The target is large ribosomal subunit protein bL28.

Target sequence: MSRKCEFCGKEPHVGNNVSHANNKTKRLWYPNLQTVRHMDKSGAVRRVKACTRCIRTGLVVKPA

Starting nanobody, numbered sequentially along its chain: QVQLQESGGGLVQAGGSLRLSCAASGRTDDIFMMGWYRQAPGKERELVATIASYGPTNYADSVRGRFTIARDNAKNTVYLQMNSLNPEDTAVYYCNAVSYDRDTGRDYDYWGQGTQVTVSS

In silico complex, binder last:
Amino acid sequence: MSRKCEFCGKEPHVGNNVSHANNKTKRLWYPNLQTVRHMDKSGAVRRVKACTRCIRTGLVVKPA
Amino acid sequence: QVQLQESGGGLVQAGGSLRLSCAASGRTDDIFMMGWYRQAPGKERELVATIASYGPTNYADSVRGRFTIARDNAKNTVYLQMNSLNPEDTAVYYCNAVSYDRDTGRDYDYWGQGTQVTVSS
């Protein structure tokens, strides 16, 4: 399953980790993605994965 | 880490057109969104247009149909084509870029210094 924003392409990356009880914990960071309903320019509605920034900036058009 | 340079502002008559440019430099690989905001005297900064890296755009209602945001094929420069300008479009226009920090998973905003657009009647 893709864990990628369908508008901007944010996807998981290996990054610096927060310390945990097990310091060998995985360092993969996942974007904050939401599955939301999006209405395209033709009026068709589908479920999309979008990051919170793309949602807040109005790139996701919610159906009425 | 990301520097933004705006250009293209100036004085224009009502009904005229301007094209703003914004070039990004520095650590541009993680920029996933660019856009234009504006601030008129005595008003809050407002979104004008935004474009995400896969191409989707959004516009403020006040500029929809008149302004067009576009991204250069090189992907480090965005443009704002402003048509049918009126005095209410007078403002300082700021370029914005948003990057995704690969180490923390957080968004970071970068801003240009602003370019003045003045529309005379």

Every structure and change in binding described here is computed, and none is measured.

In the first step, the G55L+P56G+N58K+Y100I variant is predicted to gain affinity. In CDR2, Leu55 rests against target Phe7 and forms a backbone hydrogen bond with it, where glycine only grazed it. Gly56 gives up most of proline's contact with that ring, and Lys58 stays against target Gly58 but loses asparagine's hydrogen bond to the target Thr57 backbone. In CDR3, Ile100 keeps tyrosine's contact with target Lys10 but not His13. A closer fit around Phe7 may outweigh the losses, though no single mutation can be credited. This variant becomes the working design.

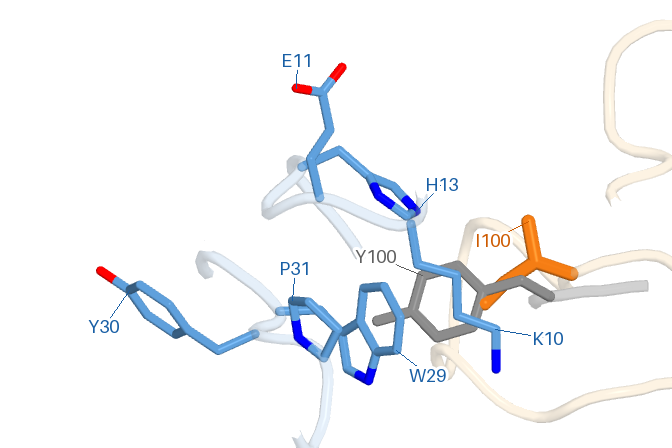
Y100I near target Lys10, His13 and Trp29, with the old side chain gray, the new one orange and target residues blue. Here and below, any dashes link polar atoms that lie close in one sampled model; some don't hold up in repeat predictions, and the text doesn't count them.

The modelled affinity conferred by A52I+Y54F falls far short of the working design's. Ile52 trades target Cys8 for Leu59 while staying on Phe7. Tyr54 lay against target Lys4, Phe7 and Gly9, with hydrogen bonds to the first two, but Phe54 makes no lasting contact. Leu55 also loses its backbone bond. The missing hydroxyl, the extra bulk at 52 or both may unseat CDR2, and neither mutation is kept.

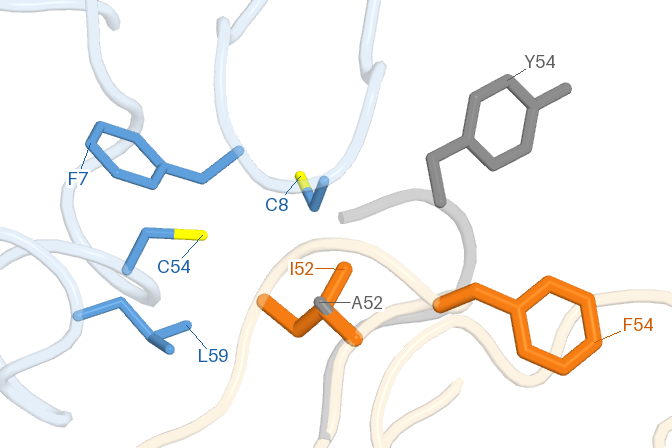
A52I and Y54F near target Phe7, Cys8 and Leu59, with the old binder laid onto the new pose.

For L55D+T57Q, the predicted outcome is essentially no change in target engagement. Asp55 gives up leucine's packing on target Phe7 but retains the backbone bond, suggesting that the main chain matters more here than the side chain. Binder Gln57, like threonine, only brushes target Leu59. The working design stands.

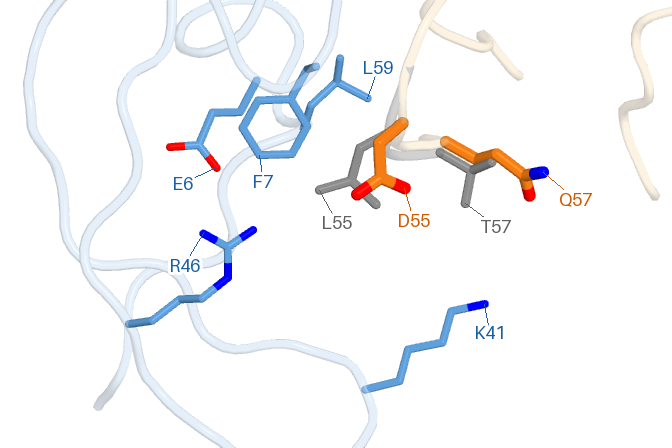
L55D and T57Q near target Glu6, Phe7 and Leu59.

The thing to know about A52P+R102Y is that it strengthens the predicted interaction. Pro52 adds target Leu59 to alanine's contacts with Phe7 and Cys8. In CDR3, Arg102 made a backbone hydrogen bond to target His13, whereas Tyr102 lies against both His13 and Trp29. An aromatic ring plausibly suits these two ring-shaped neighbors, although proline may share the credit. Both mutations enter the working design.

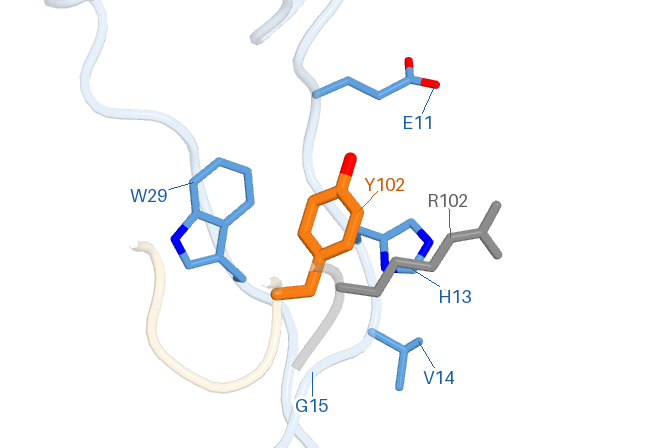
R102Y near target His13 and Trp29.

Next comes F32V+V98N, and computed affinity worsens. In CDR1, Phe32 spanned target Cys8, Lys10 and Arg53, but the shorter valine no longer reaches Arg53. In CDR3, Asn98 still touches that arginine, now with a polar group in place of valine's hydrocarbon. Poorer nonpolar cover for Arg53 is a possible cause, and the pair is dropped.

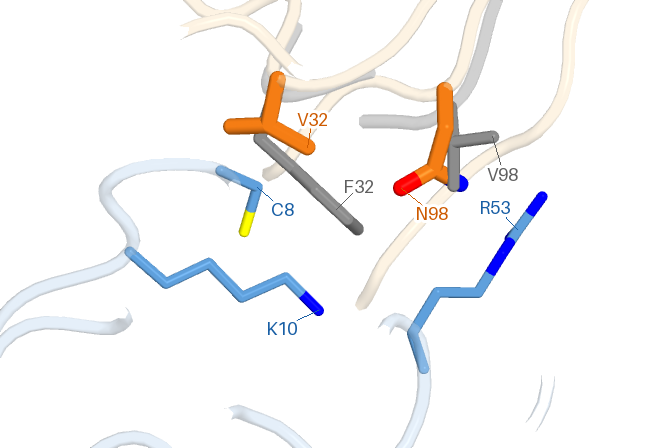
F32V and V98N near target Cys8, Lys10 and Arg53.

Once K58N+Y102R is in the sequence, expected affinity is much lower. Both mutations restore starting residues. Asn58 regains its bond to the target Thr57 backbone but loses lysine's contact with Leu59. Arg102 bonds to target His13 again but leaves Trp29. The recovered hydrogen bonds apparently cannot replace the lost packing, so Lys58 and Tyr102 stay.

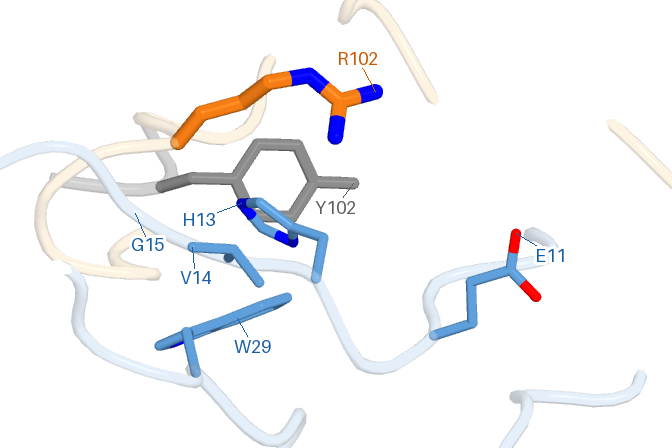
Y102R near target His13 and Trp29.

The P52V+D103H+D107Y+D109E variant is predicted to lose much of its affinity. No reliable bound arrangement emerges, so only the old contacts offer clues. Pro52 sat against target Phe7, Cys8 and Leu59, and Asp103 bonded to the target Asn16 backbone. Asp107 formed salt bridges with target Lys10 and Arg53, and Asp109 with Arg53. Removing one negative charge and repositioning another beside this positive patch could be costly, but the four effects cannot be separated. None is retained.

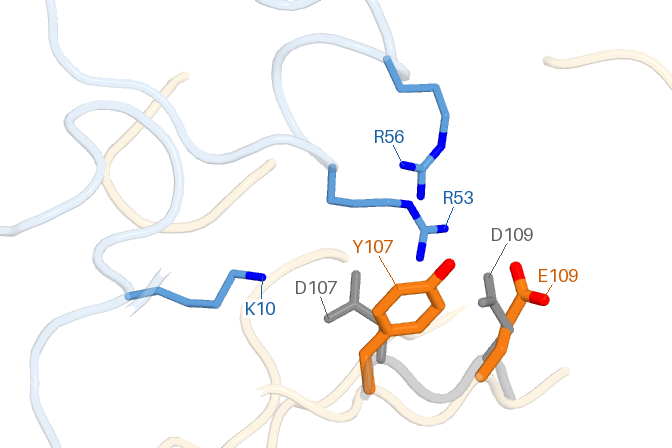
D107Y and D109E near target Lys10, Arg53 and Arg56, with the variant laid onto the earlier design's pose.

With Y102F+G105T, predicted affinity trails the working design's by a wide margin. Phe102 touches target His13 and Trp29 just as tyrosine did, and Thr105 leans on Trp29, which glycine hardly met. Elsewhere, Phe32 loses target Arg53 and Leu55 loses target Glu6. The local contacts do not explain so large a drop, and the pair is set aside.

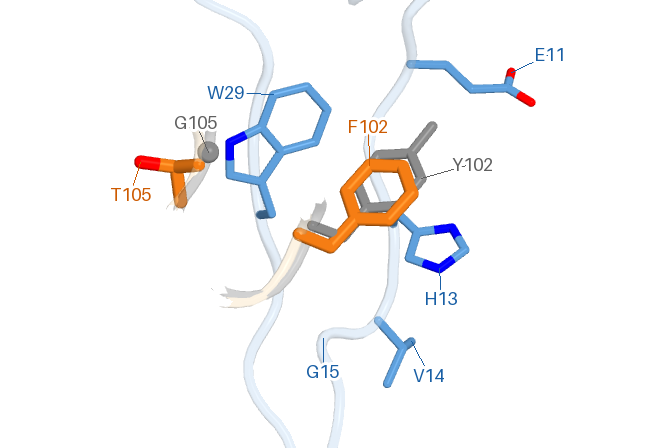
Y102F and G105T near target His13 and Trp29.

The computed outcome of Y102L+G105E is a large loss. Leu102 holds target His13 but not Trp29, while Glu105 reaches Trp29 and forms a salt bridge with target Arg27. The same Phe32 and Leu55 contacts disappear as in the previous step. Both variants replace Tyr102 and Gly105, so the tyrosine, the glycine's flexibility or both may help position the binder. The working design keeps them.

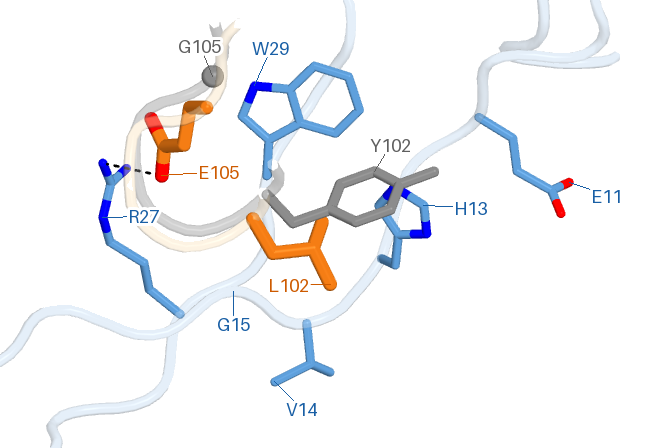
Y102L and G105E near target His13, Arg27 and Trp29.

P52T+S53T strengthens the modelled interaction with the target. Thr52 gives up proline's contact with target Leu59, stays on Phe7 and Cys8, and adds a hydrogen bond to the Phe7 backbone. Binder Thr53, like serine, is barely involved. Gly56 now bonds to the Phe7 backbone in place of Tyr54, whose ring settles against that residue. A small side chain able to hydrogen-bond seems well suited to position 52, and this pair joins the working design.

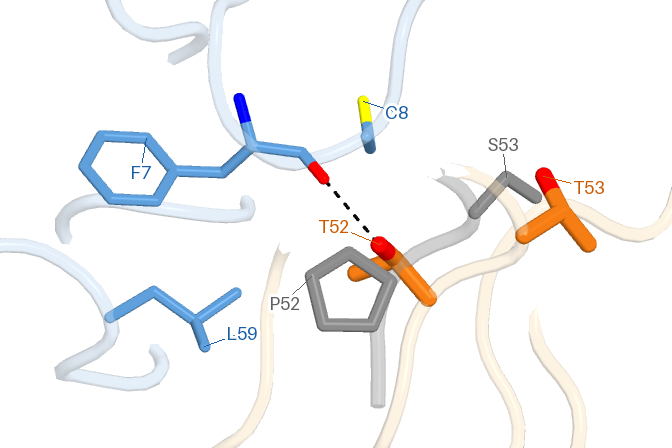
P52T and S53T near target Phe7, Cys8 and Leu59.

The next step is Y54R+K58V, and predicted affinity declines. Tyr54 lay along the target from Lys4 to Gly9. Arg54 covers part of that stretch and bonds to the Glu6 backbone, but brings a positive charge close to Lys4. Val58 adds target Thr57 to lysine's contacts, while Leu55 and Gly56 both lose their backbone bonds to Phe7. Charge repulsion and a shifted loop are plausible causes. Neither mutation is adopted.

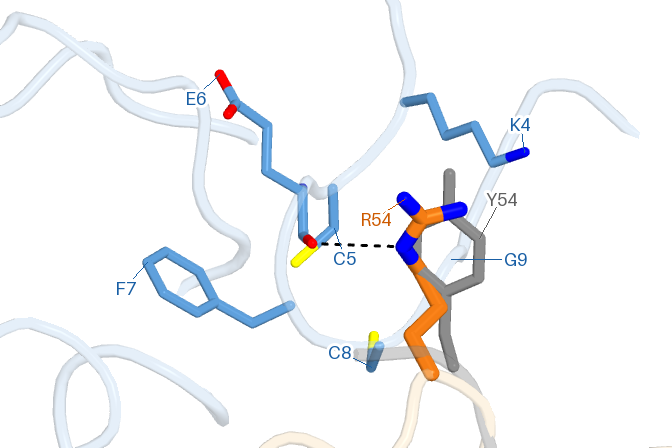
Y54R beside target Lys4, Glu6, Phe7, Cys8 and Gly9.

Once T52A+Y102R is introduced, computed affinity is lower. Ala52 still touches target Phe7 and Cys8 but has no hydroxyl to bond with the backbone. Arg102 again swaps packing on target Trp29 for a backbone bond to His13, and Tyr54 slips off target Lys4 and Glu6. Either reversal could contribute, and the working design is unchanged.

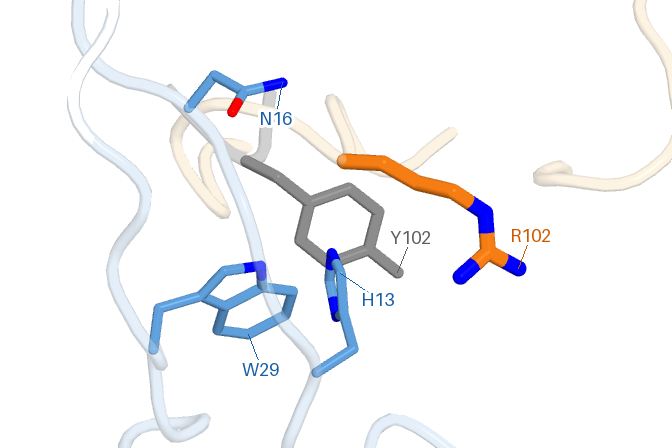
Y102R near target His13, Asn16 and Trp29.

The F32D+Y102H variant suffers a steep predicted loss of affinity, and its position on the target is uncertain. Phe32 covered target Cys8, Lys10 and Arg53, while Tyr102 covered His13 and Trp29. Aspartate might seem a good partner for lysine and arginine, but it lacks the broad nonpolar face that this spot may need. Histidine is also smaller and more polar than tyrosine. Both are discarded.

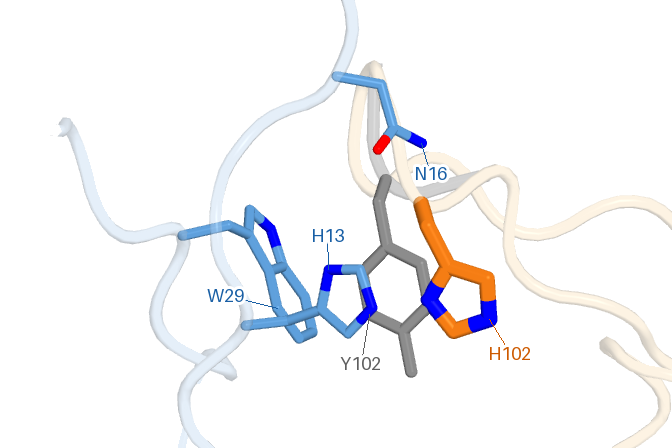
Y102H near target His13, Asn16 and Trp29, with the variant laid onto the earlier design's pose.

The expected affinity conferred by T52Y+V98W is far below the working design's, again without a trustworthy bound structure. Thr52 fitted against target Phe7 and Cys8 with its hydrogen bond, and Val98 against target Arg53. Large rings may simply not fit in one or both places, so the smaller residues remain.

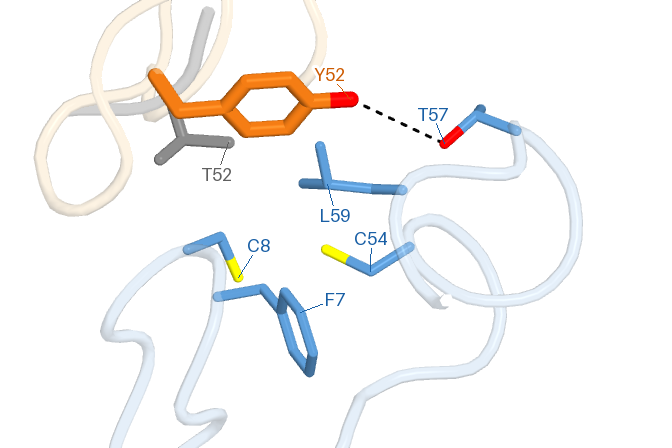
T52Y near target Phe7, Cys8 and Leu59.

For F32L+G56L+Y102V+D103S, the predicted outcome is weaker engagement. Leu32, like valine earlier, misses target Arg53. Leu56 touches target Phe7, but the backbone bonds from positions 55 and 56 vanish. Val102 stays on target His13 and meets Trp29 through a backbone bond instead of packing, while Ser103 only skims target Asn16, where aspartate rested. The loss may be spread over several sites, and the set is not carried forward.

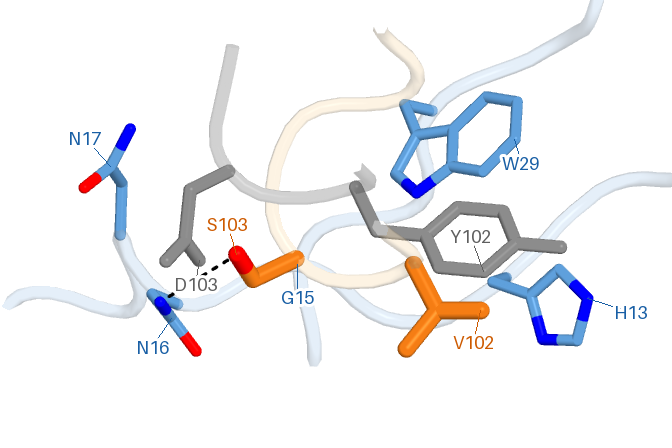
Y102V and D103S near target His13, Gly15, Asn16 and Trp29.

G56P+Y102R greatly weakens the predicted interaction. Pro56 lies against target Phe7 but has no backbone NH to donate, and both glycine's bond and that of Leu55 are lost. Arg102 once more holds target His13 without Trp29. Disruption in both loops probably accounts for the drop, and the working design stays as it is.

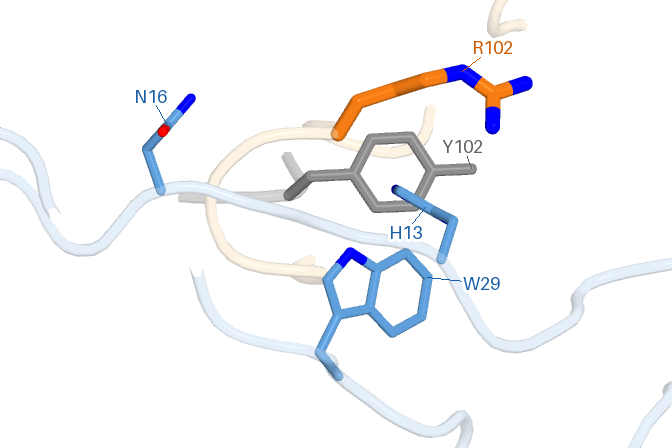
Y102R beside target His13, Asn16 and Trp29.

The best design overall is the one reached with P52T+S53T. It carries A52T+S53T+G55L+P56G+N58K+Y100I+R102Y relative to the start, has a confidently modelled interface and is predicted to bind far better.

Final sequence: QVQLQESGGGLVQAGGSLRLSCAASGRTDDIFMMGWYRQAPGKERELVATITTYLGTKYADSVRGRFTIARDNAKNTVYLQMNSLNPEDTAVYYCNAVSIDYDTGRDYDYWGQGTQVTVSS

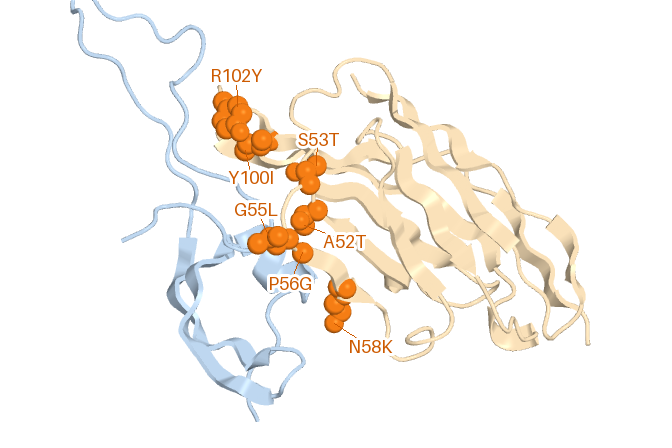
The whole final complex, with the target pale blue, the binder pale orange and side chains that differ from the start as orange spheres.

Because mutations always came in groups, each positional preference is an inference. The predictions favor a CDR2 that hydrogen-bonds to the backbone of target Phe7, using a small threonine at 52, the main chain at 55 and a flexible glycine at 56. The side chain at 55 appears more forgiving. They also favor Tyr54 lying along target Lys4 to Gly9, and Lys58 against target Gly58 and Leu59.

Around target Lys10 and Arg53, the favored combination is nonpolar cover from Phe32, Met33, Val98 and Ile100, with negative charge from Asp107 and Asp109. Against target His13 and Trp29, tyrosine is preferred at 102, with glycine nearby at 105: every variant that replaces this tyrosine fares worse.

The predictions argue against bulky residues at 52 or 98, positive charge at 54, smaller side chains at 32, and leucine or proline at 56. A new salt bridge or hydrogen bond is no guarantee of better predicted binding when established packing is lost with it.